User: The target is TsaE, a tRNA threonylcarbamoyladenosine biosynthesis protein from the Bacteroidota/Chlorobiota group: MSSEKEFISESEEQTKKFAADFARSLKAGDVVCLEGDLGAGKTHFVKGMVTAFGIEESDVQSPTFTLINEYPGSIPLYHFDCYRMESVHEAIEIGAEEYFYGEGVSVIEWPERIRDIIPAEAVWITITSLAPTKRKFVIQQKGT

The starting design is a 64-residue minibinder: MTREELERAFQELLERHQRVQQPKRRKLRDDSLGPEERAAVRAEAIEAYRAFWATALEMIAELQ

A model of the two together, with the target as the first chain:
């Protein structure tokens, strides 16, 4: 059974609070996919998520060059940025799927680049910029 | 095998892999699963992943 929820954020602070609340429901092995254009707020969402795991917001950096950053917390958070990947082949070559069987949560920016290895049960969050400080979040999850 | 045949086989491998793994991932999210059964399911998932990964790497090398 699938579900879809919507949230409208008026500020970065609202986005971070929503992300933290969302992240409290996550368990080891969960995969969260963040879709949105450049500047939509994907990394700000991650900064909010990490606070639910006791990770400092200031420790979050875009993994543009590392592809994957790992943040230790009450459960680890694996932060992917697939923007520079040209195909799913690159993700397979680095063993990206192995993180999904680990003890942490995976959050993936630009997940469409590696869609073919993303679990069907992953949570997909689409972020749309409605105005300079206003964002729409659509959360879709297949039934569990 | 032609390039088109290899690309199709690669896509089928990906799809089959996800179908094989989905029930295992579903079990691993089940809070009522005991620790011994959870460990066994995780080991099966990792074994299946590694078999997929070895085959996938071979196909990717051929597609280059």
């Amino acid at each position: 059974m699938s579900s879809e929820k919507e949230f409208i954020s008026e500020s970065e602070e609202q986005t971070k609070k929503f992300a933290a609340d969302f992240a409290r429901s996550l368990k080891a092995g969960d995969v969260v996919c963040l879709e949105g254009d450049l500047g939509a707020g994907k990394t700000h969402f991650v900064k909010g998520m990490v606070t639910a795991f006791g990770i400092e917001e200031s420790d979050v950096q875009s993994p543009t060059f590392t592809l994957i950053n790992e943040y230790p917390g009450s459960i680890p958070l694996y932060h992917f940025d697939c923007y520079r990947m040209e195909s799913v082949h690159e993700a397979i070559e680095i063993g990206a799927e192995e993180y999904f069987y680990g003890e942490g949560v995976s959050v993936i920016e630009w997940p469409e680049r590696i869609r073919d290895i993303i679990p069907a049960e992953a949570v997909w969050i689409t972020i749309t910029s409605l105005a300079p400080t206003k964002r729409k979040f659509v959360i879709q999850q297949k039934g569990t | 095998m032609t390039r088109e045949e290899l690309e199709r086989a690669f896509q089928e491998l990906l799809e089959r892999h996800q179908r094989v793994q989905q029930p295992k991932r579903r079990k691993l999210r089940d809070d009522s699963l005991g620790p011994e059964e959870r460990a066994a399911v995780r080991a099966e998932a990792i074994e299946a992943y590694r078999a997929f990964w070895a085959t996938a790497l071979e196909m990717i090398a051929e597609l280059q």

Where does it sit on the target?

Model: Its two helices lie across a largely acidic surface. Binder Phe10, Trp53 and Ile60 gather around target Ile92, while binder His17, Gln21 and Tyr49 meet the stretch from target Glu97 to Tyr101. Charged pairs reach target Lys27, Asp30, Glu103 and Glu121. All structures and binding effects here are computed rather than measured, and may be mistaken.

User: I'm tempted to drop R26L from the panel. Would that mean missing a better binder?

Model: Yes, keep it; it is predicted to bind better. Arg26, in the binder's first helix, has no lasting contact with the target. Leucine there packs against target Glu121, and binder Gln22 gains a hydrogen bond to the same glutamate. A shorter, nonpolar side chain may settle more readily against the carbon portion of Glu121. This mutant becomes the working design.

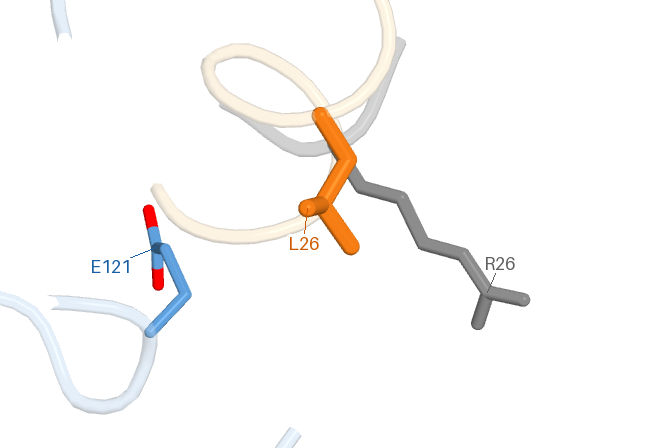
R26L beside target Glu121, with the old side chain in gray, the new one in orange and target residues in blue. Each close-up shows one of several predicted models, with close polar atoms joined by dashes; the text follows the consensus of the predictions, so the two can differ.

User: Does the Q21W/Q64N mutant bind more tightly than the working design?

Model: No, far less tightly in the prediction. Binder Gln21 hydrogen-bonds to and rests against target Tyr101, while the terminal Gln64 only grazes target Glu93. The mutant has no reliable pose. Crowding of Tyr101 by the bulky tryptophan is plausible, but the two effects cannot be separated. Both glutamines stay.

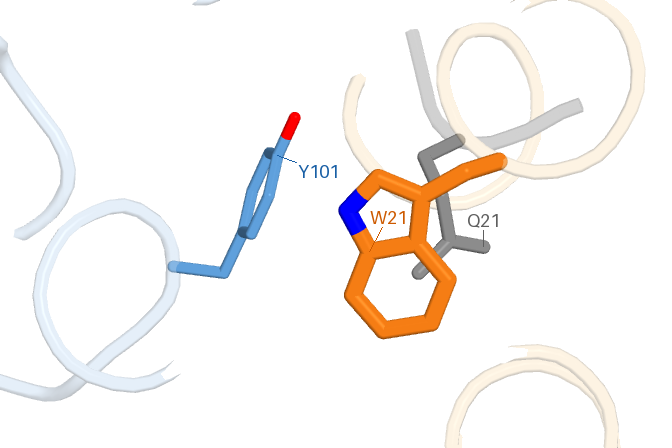
Q21W shown with target Tyr101.

User: Can you tell me whether V41A damages the interface?

Model: No, it is predicted to benefit binding. Neither valine nor alanine at this second-helix position keeps a contact with the target. Elsewhere, binder Gln18 gains a hydrogen bond to the backbone of target Asp116, and binder Arg25 loses one to target Tyr101. Alanine favors helices more than valine does, so the effect may be indirect. V41A joins the working design.

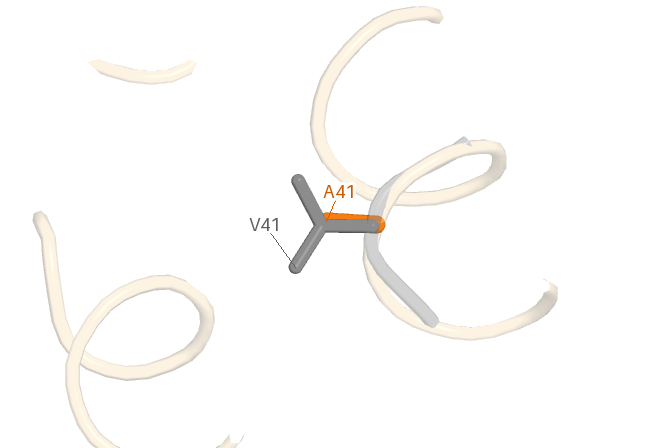
V41A, with no target residue near enough to draw.

User: Give me a call on Q22N/R25E: keep, cut, or indifferent?

Model: Cut; predicted binding worsens sharply. Binder Arg25 forms a salt bridge with target Glu121 and lies against target Tyr101 and Pro119. Glutamate retains that packing and hydrogen-bonds to Tyr101, but loses the bridge and puts negative charge near target Glu97. At binder position 22, glutamine brushes target Ala120 and Glu121, and asparagine only Ala120. Binder Arg42 gains a hydrogen bond to the backbone of target Gly102. The charge reversal is the likelier cause, though it is not tested alone.

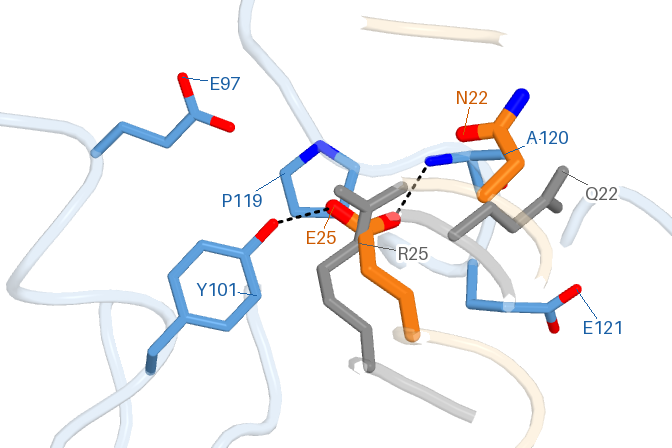
Q22N/R25E among target Glu97, Tyr101, Pro119, Ala120 and Glu121.

User: Could L14I give the binder a tighter hold on the target?

Model: No, the predicted hold stays similar. Leucine and isoleucine at this first-helix position both pack against target Asp116, so the contact seems to accept either branching pattern. The working design keeps Leu14.

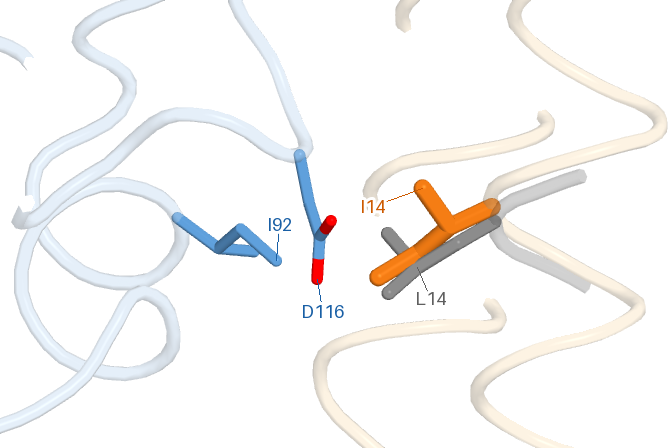
L14I with target Ile92 and Asp116.

User: What consequence does R50Y have for binding?

Model: Predicted binding becomes much weaker. Arg50, on the binder's second helix, makes a salt bridge with target Glu98, which neutral tyrosine cannot do. The mutant cannot be placed with confidence, so there are no new contacts to interpret. Losing that charge pair may matter in this design, and Arg50 stays.

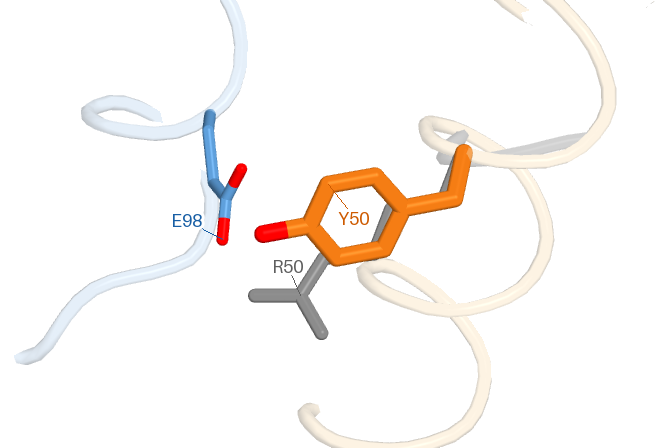
R50Y near target Glu98, with the mutant overlaid on the earlier design's pose.

User: I'm tempted to drop R42Y. Would I be missing a better binder?

Model: No, drop it; predicted binding declines steeply. Binder Arg42, in the second helix, both hydrogen-bonds to the backbone of target Tyr101 and pairs with target Glu103. Tyrosine has neither the charge nor the several hydrogen-bond donors of arginine, which may be why no dependable pose emerges.

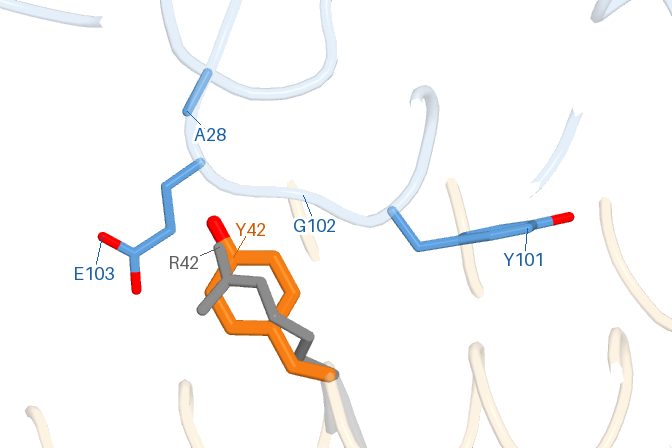
R42Y overlaid on the earlier design's pose, with target Ala28, Tyr101, Gly102 and Glu103.

User: Does the R42L mutant bind more tightly than the working design?

Model: No, it is expected to bind far less tightly. Both polar links of Arg42 disappear and the binder shifts, leaving leucine just skimming target Pro72 and Gly73. Binder Ile46 also comes away from target Tyr101. Since both an aromatic and an aliphatic replacement fare badly, I infer that arginine's polar tip helps position the binder. It stays.

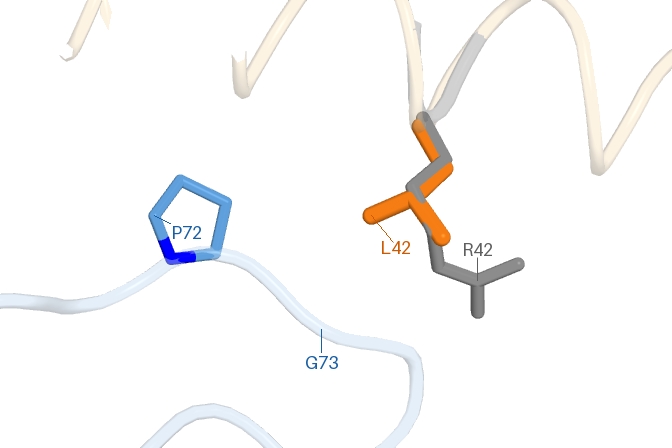
R42L by target Pro72 and Gly73, with the old binder overlaid on the new pose.

User: Would R25L/L57F damage the interface?

Model: Yes, binding likely suffers badly, and the model finds no trustworthy pose. Leucine at binder position 25 cannot keep the salt bridge to target Glu121, and phenylalanine adds bulk where binder Leu57 lies against target Glu93. Both mutants lacking Arg25 do poorly, which suggests its charge matters, but each carries a second substitution. Neither change is adopted.

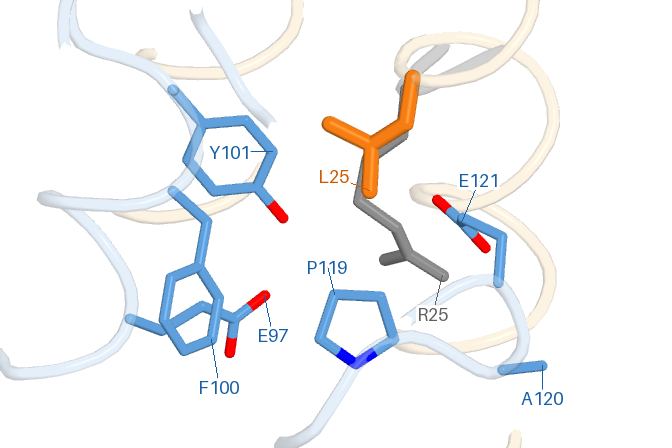
R25L overlaid on the earlier design's pose, among target Glu97, Phe100, Tyr101, Pro119, Ala120 and Glu121.

User: Your call on R29K/W53R: keep, cut, or indifferent?

Model: Keep; predicted binding improves. At the end of the binder's first helix, Lys29 preserves arginine's backbone hydrogen bond to target Lys27 and salt bridge to target Asp30, and adds packing against target Lys27 and Gly29.

In the second helix, Arg53 gives up tryptophan's packing on target Ile92 but still lies against target Gly95. It hydrogen-bonds to the backbones of target Ile92 and Glu93, where tryptophan bonds only to the first. Binder Ala56 and Leu57 now pack against Ile92, and binder Gln18 gains a bond to the backbone of target Ile117. Arginine plausibly suits these backbone carbonyls and their acidic surroundings, but the credit belongs to the pair. Both enter the working design.

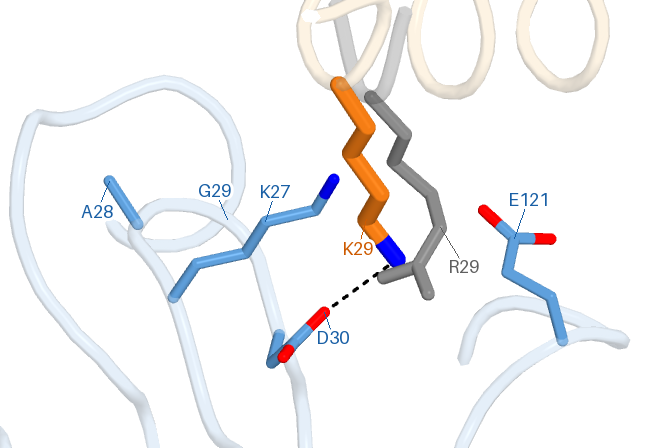
R29K with target Lys27, Ala28, Gly29, Asp30 and Glu121.

User: Could Q64R tighten the hold?

Model: No, the computed hold is about the same. The binder's last residue trades a hydrogen bond with target Glu93 for a salt bridge, and binder Lys29 picks up packing on target Asp30. A charge pair at a chain end may be too mobile and solvated to add much. Gln64 stays.

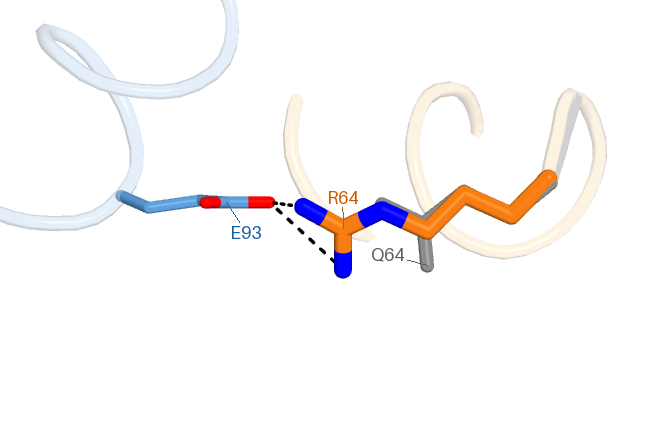
Q64R next to target Glu93.

User: What does E62L do to binding?

Model: Predicted binding is essentially unchanged. Position 62, late in the binder's second helix, has no persistent target contact as either glutamate or leucine, so the added hydrophobic surface seems to go unused. Glu62 remains.

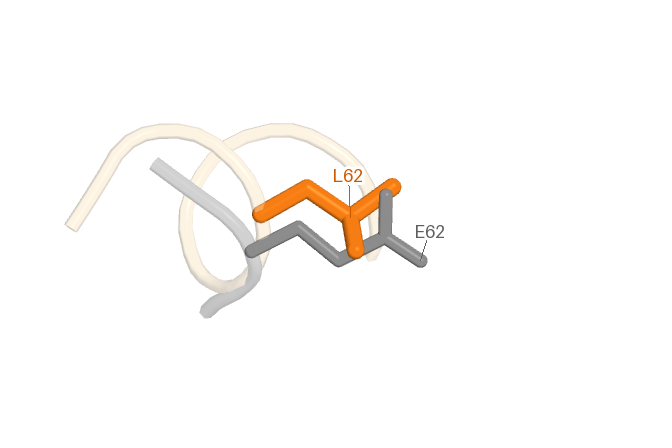
E62L, with no target residue within drawing distance.

User: If I drop F10L/K29Y from the panel, do I miss a better binder?

Model: No, drop it; predicted binding falls a long way. In the working design, binder Phe10 sits against target His89 and Ile92, and binder Lys29 engages target Lys27, Gly29 and Asp30. The mutant docks differently, with Leu10 on target Phe65 and Tyr29 on target His89. Altering contacts at both ends of the site may undo the original orientation, though either substitution could be responsible.

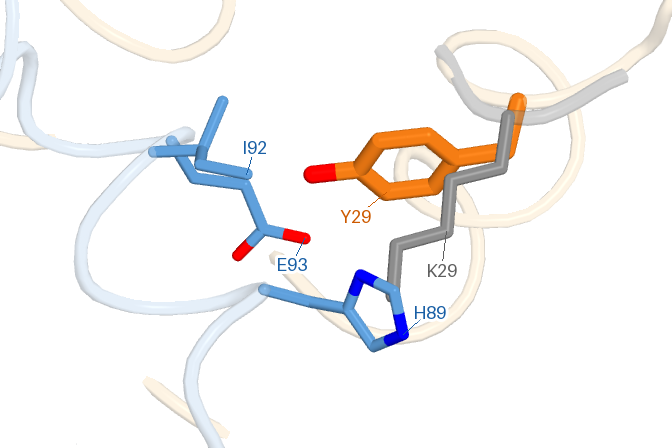
K29Y near target His89, Ile92 and Glu93, with the old binder overlaid on the new pose.

User: Does L28F/R53N bind more tightly than the working design?

Model: No, much less tightly by prediction, and without a credible pose. Binder Leu28 has only a glancing contact with target Tyr101, while binder Arg53 bonds to the backbones of target Ile92 and Glu93. Asparagine may be too short to reach where both arginine and tryptophan do, but the larger Phe28 could also interfere. The working design is unchanged.

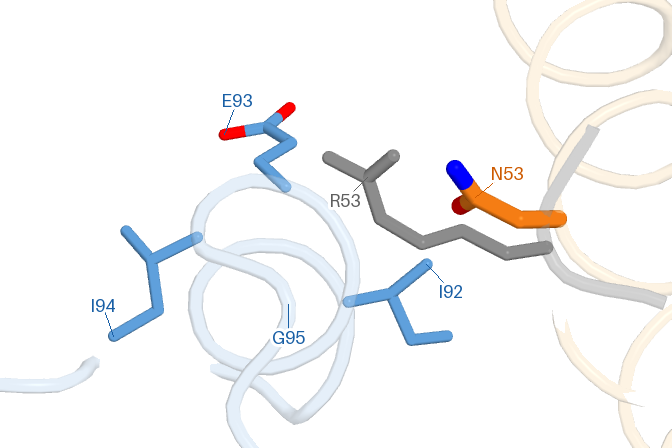
R53N overlaid on the earlier design's pose, with target Ile92, Glu93, Ile94 and Gly95.

User: Can you tell me whether L26Y harms the interface?

Model: No, binding is expected to hold about level. Like leucine, binder Tyr26 packs against target Glu121, and it also reaches target Thr144. Binder Gln21 gains packing on target Tyr101, while binder Gln64 loses its hydrogen bond to target Glu93. Covering Glu121 may be what counts here, with no reward for extra size. Leu26 stays.

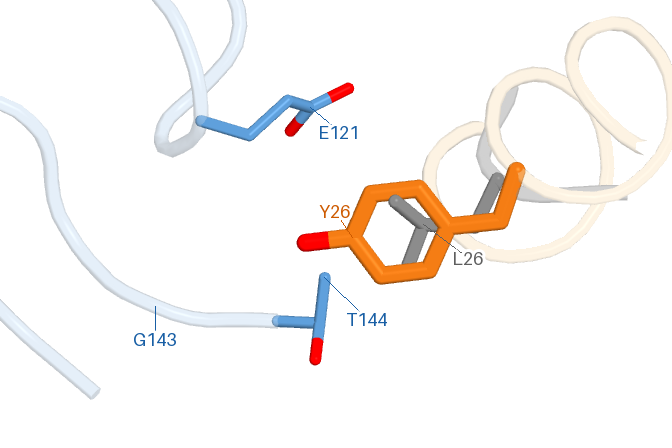
L26Y with target Glu121, Gly143 and Thr144.

User: Give me a call on R50Y in the present working design: keep, cut, or indifferent?

Model: Indifferent; predicted binding is flat. Binder Tyr50 replaces the salt bridge to target Glu98 with a hydrogen bond and packing. The same substitution is very costly before R29K/W53R, so that pair may steady the complex enough to make the bridge dispensable. With nothing gained, Arg50 stays.

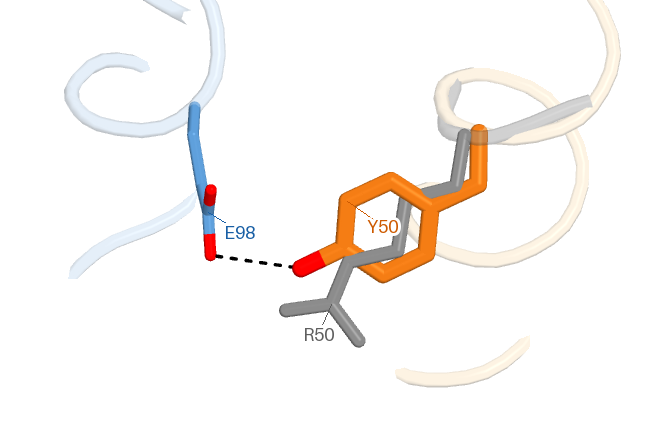
R50Y beside target Glu98.

User: Could L28M/R50Y give a tighter hold?

Model: No, the modelled hold remains similar. Binder Tyr50 again bonds to and packs against target Glu98, and binder Met28 meets target Tyr101 more fully than leucine does. Binder Arg25 gains packing on target Glu121 and binder Arg42 a bond to the backbone of target Gly102, but binder Gln22 loses its bond to Glu121. As R50Y alone is neutral here, methionine appears to add little. Neither is carried forward.

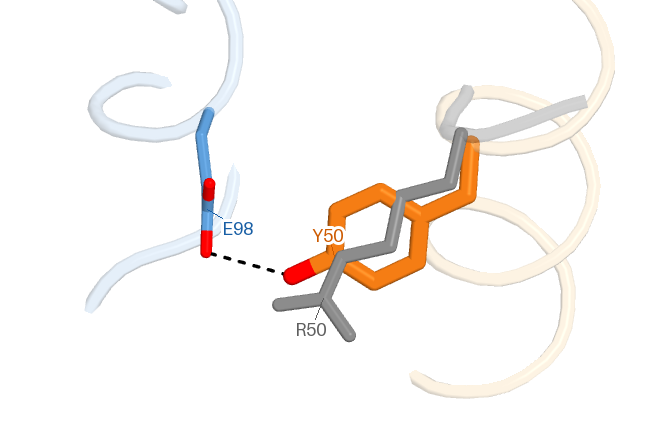
R50Y shown with target Glu98.

User: Which design is best overall?

Model: The one carrying R26L/R29K/V41A/W53R, which has a confidently modelled interface and is predicted to bind far better than the start: MTREELERAFQELLERHQRVQQPKRLKLKDDSLGPEERAAARAEAIEAYRAFRATALEMIAELQ

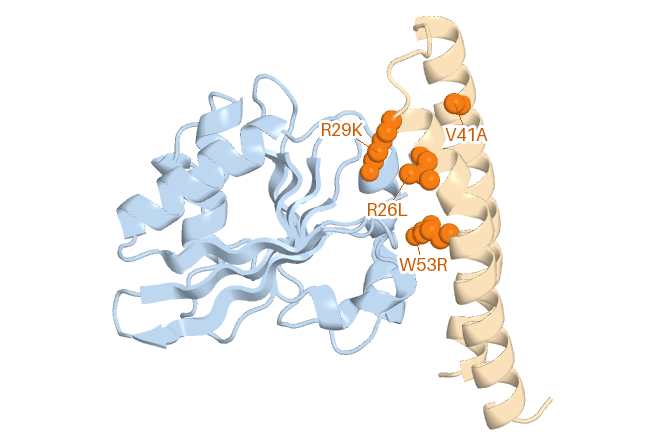
The whole final complex, with the target in pale blue, the binder in pale orange and side chains that differ from the start as orange spheres.

User: What does this target want from a binder?

Model: The predictions favor long, positively charged side chains facing its acidic residues and backbone carbonyls. The clearest case is binder Arg42, at target Glu103 and the Tyr101 backbone. Paired substitutions also support binder Arg25 at target Glu121, Lys29 at target Asp30, and Arg53 at the backbones of target Ile92 and Glu93.

Between these, the modelled interface relies on packing and hydrogen bonds. Binder Phe10, Ala56, Leu57 and Ile60 cover target Ile92, while binder Ala45, Ile46 and Tyr49 surround target Tyr101, with binder Gln21 bonding to it. Leucine or tyrosine suits binder position 26, and alanine is preferred over valine at 41.

The predictions argue against nonpolar or aromatic replacements for binder Arg42 and, less certainly, against losing the positive charge at 25 or 29, adding bulk at 21, or a short side chain at 53. Arginine is the safer choice at 50, where tolerance of tyrosine depends on the rest of the binder. Extra hydrophobic surface at 62 or extra charge at 64 brings no predicted gain.